# Mutating a minibinder against membrane-anchored ubiquitin-fold protein 2

The target is membrane-anchored ubiquitin-fold protein 2 from Arabidopsis thaliana.

Target sequence: MAEVKDQLEIKFRLNDGSDIGPKLFPDATTVATLKETVVAQWPRDKENGPKTVKDVKLISAGRILENNKTVGDCRSPVGNFSGAVTTMHVIIQHQVTEKEKKKKKPKGDLKQNKCVCLCFGARC

Starting binder: SFYELKMIAKFLNEMRRYAQRQPPKSEEQYLEILRRIFAIEDLLEEQRYVIRFVREGKIRSKRIIRYLMSWIRYRTMEIINMIEELKIILANQ

The two are predicted to dock like this:
Amino acid sequence: MAEVKDQLEIKFRLNDGSDIGPKLFPDATTVATLKETVVAQWPRDKENGPKTVKDVKLISAGRILENNKTVGDCRSPVGNFSGAVTTMHVIIQHQVTEKEKKKKKPKGDLKQNKCVCLCFGARC
Amino acid sequence: SFYELKMIAKFLNEMRRYAQRQPPKSEEQYLEILRRIFAIEDLLEEQRYVIRFVREGKIRSKRIIRYLMSWIRYRTMEIINMIEELKIILANQ
């Protein structure tokens, strides 16, 4: 009943091109749990691995995944044909909060000229 | 459509080399560039899967095949547009 059809096969692609998984996750699995899996299964022969979930960012389908979202929130409509393996890209950003880096957008706001045509709804 | 996928893969390799030589100015800009690159890769992989699925002949409905082929064409145009946006962002670094 709530078995294979409510699961998504996910592989976690690391920056060096290697993968963790693939592994099946129920739709109700949170992104925080996915990040815990990345931390727990980080290859021991690789350096600069994450220490905690806070060091891990996951990107899939153009979205940076938030901890409170679920695998079900990440599904692609086409991926519902089953057998599709979803890639989640792993980015490790170690926390440096002890240095009081409160401003997280030092240049993004200053370089907003990249949005000259803000509304892509006007895209033809 | 395999031609379009190969062109996109070549572009992604060029983007990776460019990023290695010209790192972004900030952590947020770096993350945004990676987000866009990975978005294109994800769509490309999904499209490869759909194309392979259609070519294997397991789908028997001509209506479903026509829908998927139309979807493939639409997705290809979306990918091309995303590539052009990425080029603009990289040129403004």

All structures and binding changes here are computed predictions, not measurements.

## 1. Mutant D42Y

What consequence does D42Y have for binding to the target?

Predicted binding becomes far weaker, so the starting design remains the incumbent. In binder helix 2, D42 hydrogen-bonds to target H89 and the backbone of A61. With tyrosine there, the binder cannot be placed reliably. A bulky ring probably cannot reproduce the bonds of a short carboxylate.

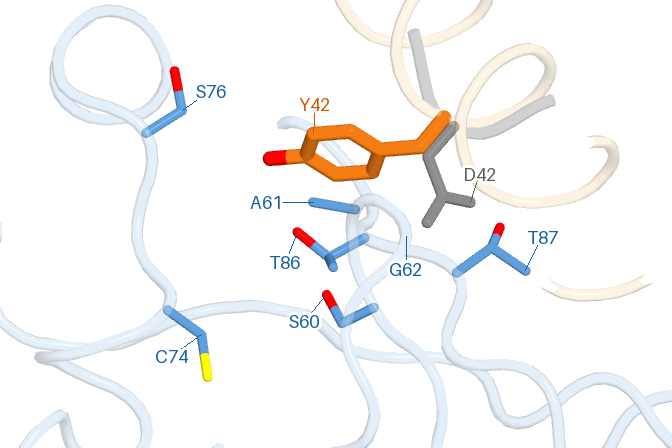
D42Y near target S60, A61, G62 and T87, with the old side chain gray, the new one orange and target residues blue. These views use one predicted model apiece and draw its polar contacts as dashes; a bond that most other predictions lack is treated as absent in the text.

## 2. Mutant E46S

Is binding worse or better with E46S?

Neither; predicted binding is about unchanged, and the incumbent stays. Binder E46, in helix 2, rests against target V78, whereas serine only grazes target S82. The binder shifts and finds contacts elsewhere, which may offset the loss.

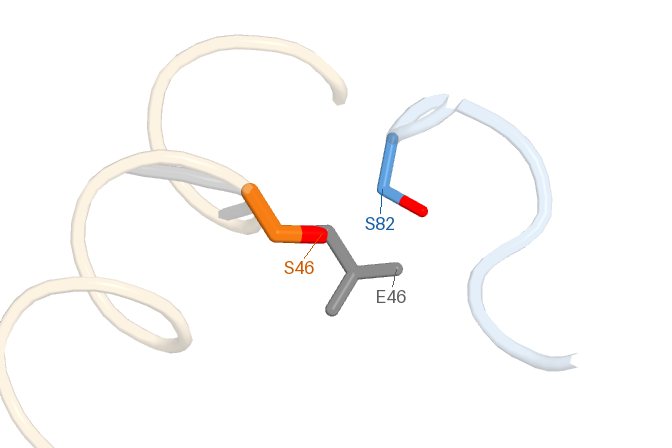
E46S beside target S82, with the old binder overlaid on the new pose.

## 3. Mutant L31W, E41R

Is there any binding penalty from L31W with E41R?

Yes, a large predicted penalty, and both are discarded. In helix 2, binder L31 nestles against target K57, I64 and I91, while binder E41 brushes target H89. The mutant has no dependable bound arrangement. An oversized ring or the reversed charge could be responsible.

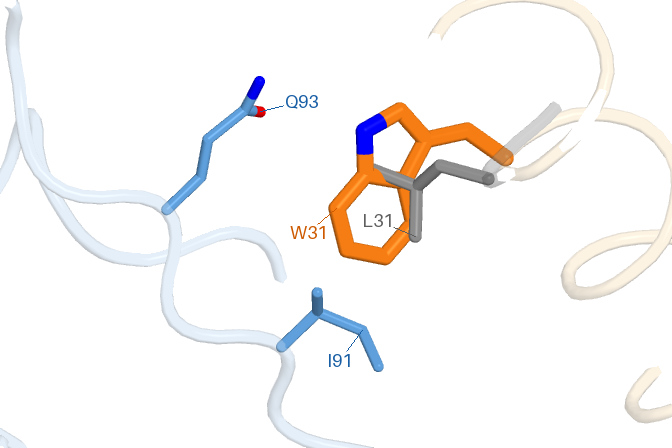
L31W near target I91 and Q93, with the old binder overlaid on the new pose.

## 4. Mutant L31I

What does L31I do to the strength of the complex?

Nothing notable is predicted, so L31 stays. Isoleucine keeps the contacts with target K57, I64 and I91 and adds Q93 as the binder shifts. This patch seems to accept either aliphatic side chain of this size.

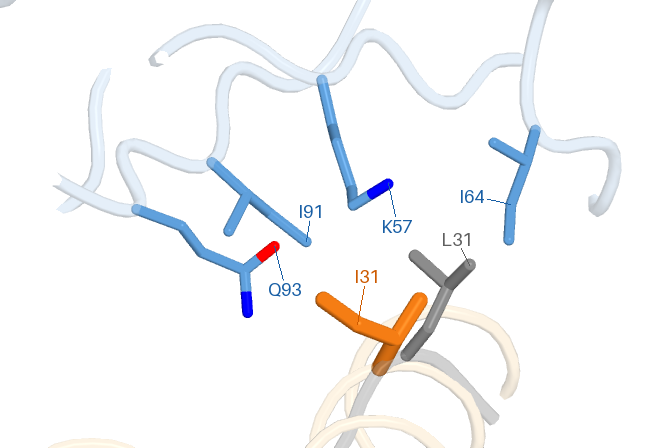
L31I among target K57, I64, I91 and Q93, with the old binder overlaid on the new pose.

## 5. Mutant S26D, F38H, D42N

Would S26D, F38H and D42N likely compromise the binder's hold?

Yes, the predicted hold is far weaker, and none is kept. Binder S26 lies in a loop without lasting target contact, but F38, in helix 2, covers target I59, H89 and I91, and binder D42 bonds to target A61 and H89. No reliable complex emerges for the mutant. Histidine is more polar than phenylalanine and asparagine lacks aspartate's charge, so either could hurt, though neither is isolated.

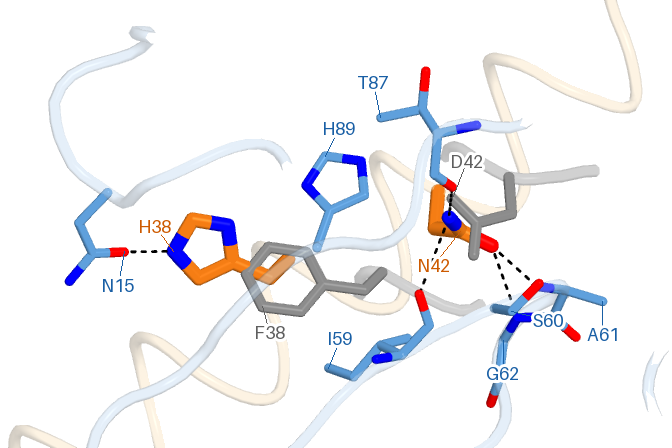
D42N and F38H near target I59, A61, G62 and H89.

## 6. Mutant R48S, F53Y, W71Y

Is the mutant with R48S, F53Y and W71Y predicted to strengthen or weaken binding?

It is predicted to strengthen it, and becomes the incumbent. Binder position 48 has no steady contact before or after. Nor does F53, in helix 2, but Y53 meets target F81, S82 and G83. In helix 3, Y71 settles onto target V78, which W71 only skims.

The binder also shifts, bringing its I64 onto target F81 and its Y67 and L68 onto target V78. Fuller coverage of these hydrophobic residues plausibly explains the gain, though no single mutation can be credited.

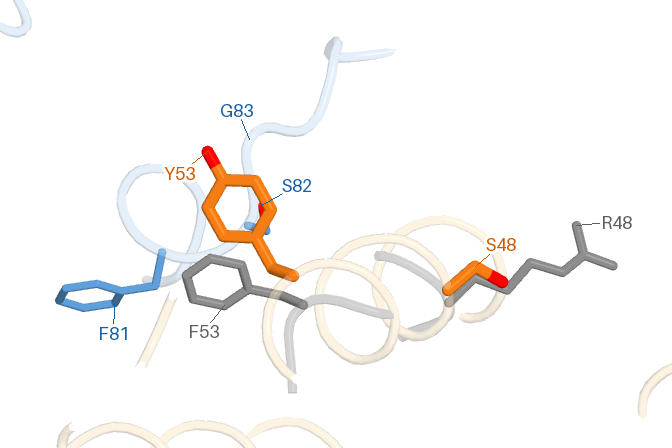
F53Y and R48S, shown with target F81, S82 and G83.

## 7. Mutant Y49V

What consequence does Y49V have for binding?

Predicted binding becomes slightly stronger, and V49 is carried forward. In helix 2, Y49 lies against target A84, whereas valine meets V78. Binder V50 also reaches target V78, binder Y53 gains a hydrogen bond to the target's S82 backbone, and binder Y67 moves from target V78 to P77. The smaller side chain may let the helix sit more snugly.

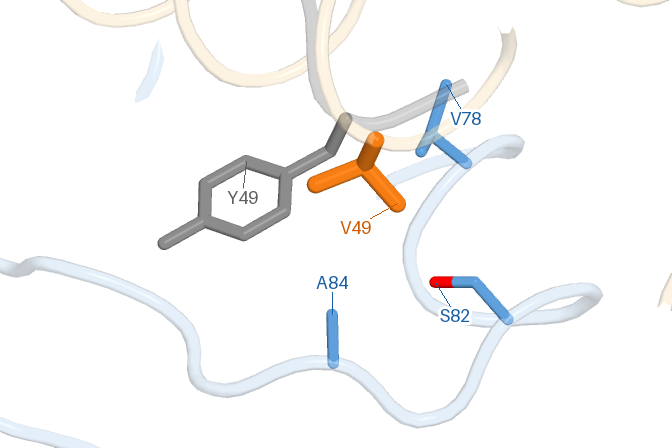
Y49V near target V78, S82 and A84, with the old binder overlaid on the new pose.

## 8. Mutant V49L, M69I

Is binding worse or better with V49L and M69I?

Neither; modelled binding is about the same, and the incumbent stands. Leucine trades valine's contact with target V78 for S82 and A84, perhaps an even exchange. Binder position 69, in helix 3, has no lasting contact with either side chain.

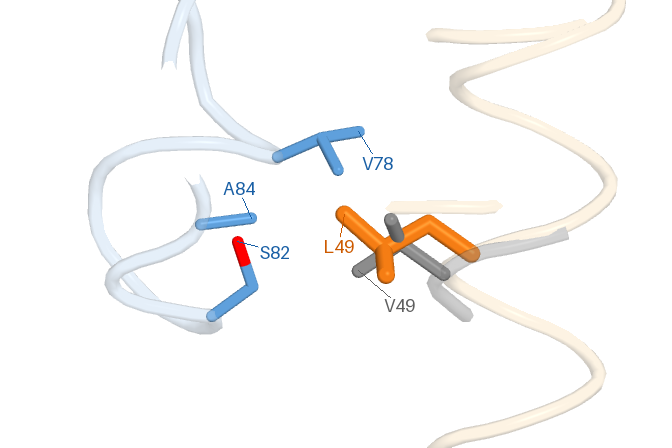
V49L near target V78, S82 and A84.

## 9. Mutant A19Y, P23L

Is there any binding penalty from A19Y with P23L?

Yes, a large one is predicted, so neither is kept. Binder A19, in helix 1, touches target L118, and tyrosine loses that contact. In the binder's following loop, L23 reaches target G108, where proline has no steady partner. The binder moves, losing its R35 contact with target I64, its D42 packing against target A61 and its E46 hydrogen bond to target S76. Added bulk or a loosened loop may be disturbing the central interface.

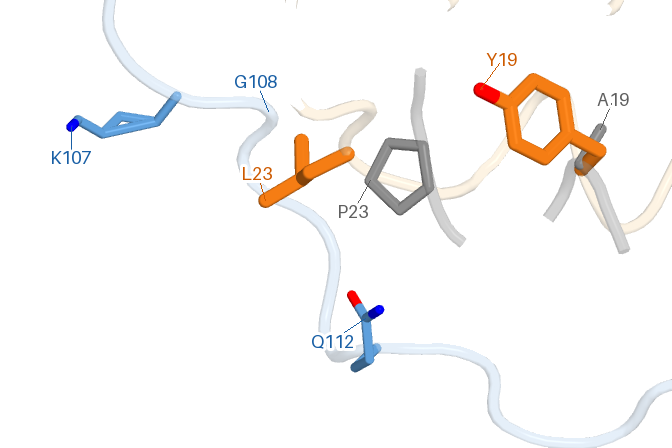
P23L and A19Y with target K107, G108 and Q112, with the old binder overlaid on the new pose.

## 10. Mutant I37M

What does I37M do to the strength of the complex?

It strengthens the modelled complex slightly and joins the incumbent. Both side chains, in helix 2, lie against target F120. Flexible methionine may fit the ring better, but the unchanged contacts do not explain the gain.

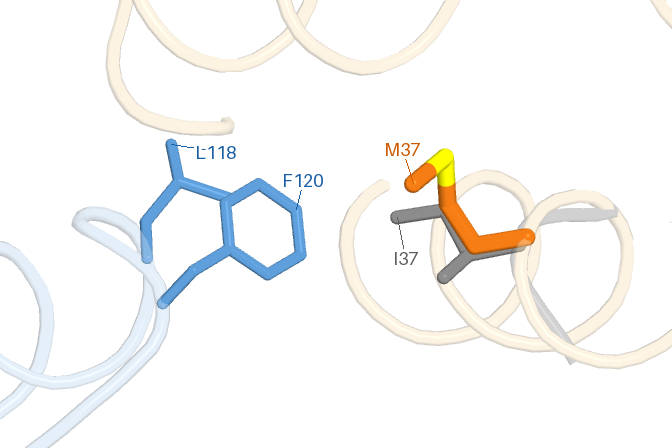
I37M beside target L118 and F120.

## 11. Mutant A19Y, P24M, E46I

Would A19Y, P24M and E46I likely compromise the binder's hold?

Yes, the hold is expected to weaken, and the incumbent stays. Binder A19 and loop residue P24 now touch target F120 and L118 respectively, and their replacements lose those contacts. I46 cannot make glutamate's hydrogen bond to target S76 and hardly reaches V78. Binder V49 and V50 also leave target V78. Any of these losses could contribute.

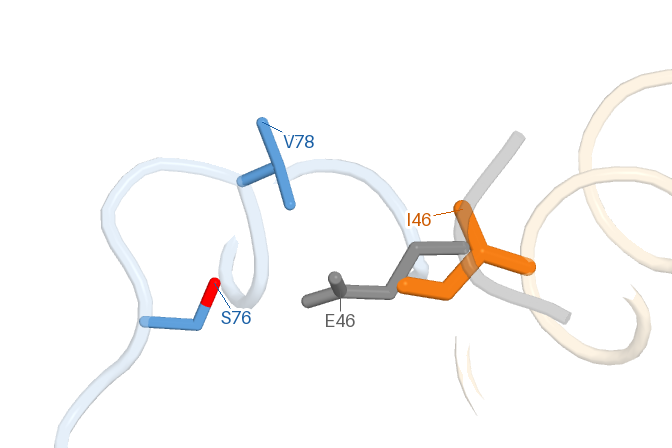
E46I beside target S76 and V78.

## 12. Mutant Q20L, L68Y

Is the mutant with Q20L and L68Y predicted to strengthen or weaken binding?

It is predicted to strengthen it, and both mutations are carried forward. Binder position 20, in helix 1, has no steady contact either way. In helix 3, Y68 meets target P77, V78 and F81, just as leucine does, while binder V49, V50 and Y53 shift onto target F81. An aromatic ring may suit the proline and phenylalanine here, but its effect is not separated from that of Q20L.

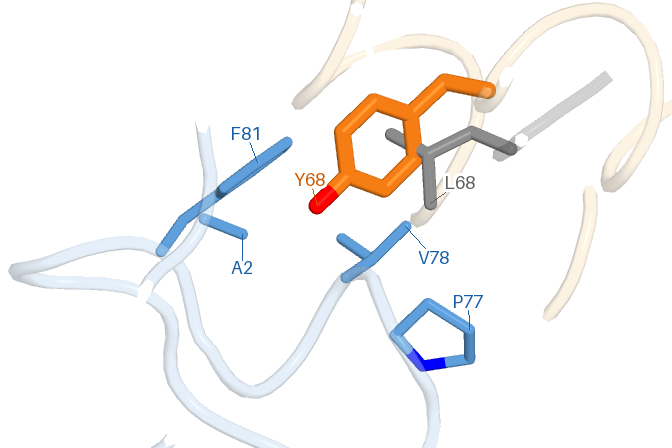
L68Y among target A2, P77, V78 and F81.

## 13. Mutant F2E, V49L, V50F

What consequence do F2E, V49L and V50F have for binding?

Predicted binding becomes far weaker, and all three are dropped. Binder position 2, near the N-terminus, has no lasting contact before or after. Both binder valines touch target F81, but L49 meets only target A84, and F50 merely grazes target V78. Binder R35 also loses its hydrogen bond to the target's G62 backbone. Enlarging both neighbours may lever helix 2 out of place.

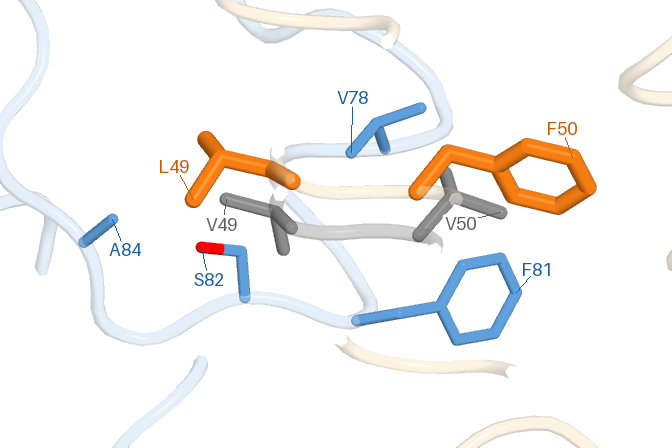
V49L and V50F near target V78, F81, S82 and A84.

## 14. Mutant V49L

Is binding worse or better with V49L alone?

Neither; predicted binding is about unchanged, so V49 stays. Leucine keeps target V78 and F81 and adds A84. The previous mutant's loss therefore probably stems from V50F, F2E or the combination, with V50F the likelier of the two because it sits in the interface.

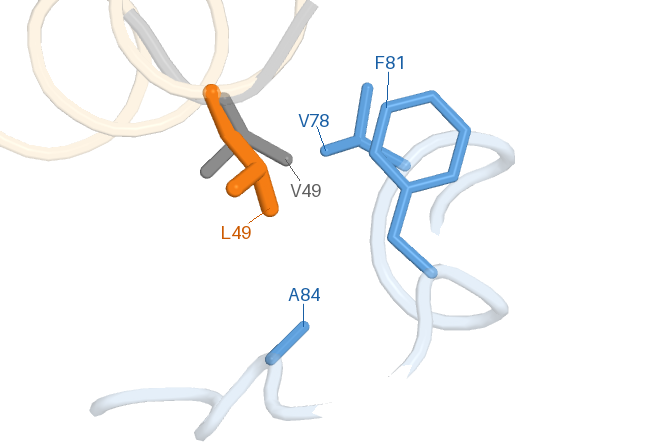
V49L near target V78, F81 and A84, with the old binder overlaid on the new pose.

## The final design

The last incumbent carries Q20L, I37M, R48S, Y49V, F53Y, L68Y and W71Y. It is the best design overall and is predicted to bind far better than the start.

Final binder: SFYELKMIAKFLNEMRRYALRQPPKSEEQYLEILRRMFAIEDLLEEQSVVIRYVREGKIRSKRIIRYYMSYIRYRTMEIINMIEELKIILANQ

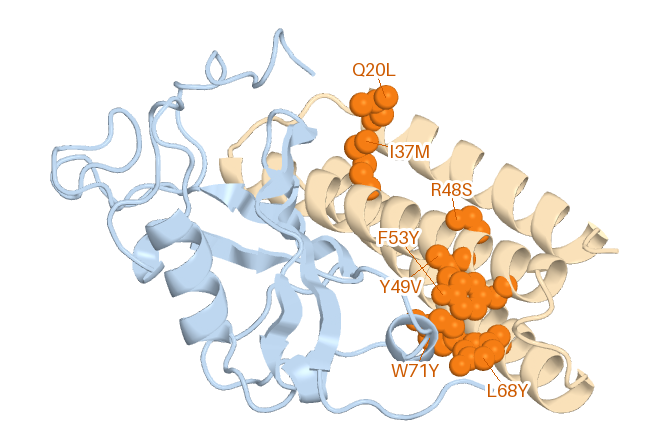
The final complex, with the target pale blue, the binder pale orange and side chains that differ from the start as orange spheres.

## What this target wants

The predictions favor covering two hydrophobic regions. On the target's strands and adjoining loop, they favor a medium aliphatic side chain at binder position 31 against target K57 and I64, and phenylalanine at 38 over target I59, H89 and I91. Around target P77, V78 and F81, they favor valine or leucine at binder position 49, compact valine at 50, and tyrosines at 53, 67, 68 and 71.

Polar contacts complete the modelled interface: binder D42 bonds to target A61 and H89, binder R35 to target G62, and binder E46 to target S76, while binder E78 forms a salt bridge with target R63. Serine at 46 is tolerated in the starting design.

The predictions argue most directly against a bulky ring at binder position 42. Less certainly, since these come only in combinations, they disfavor tyrosine at 19, tryptophan at 31, histidine at 38 and phenylalanine at 50.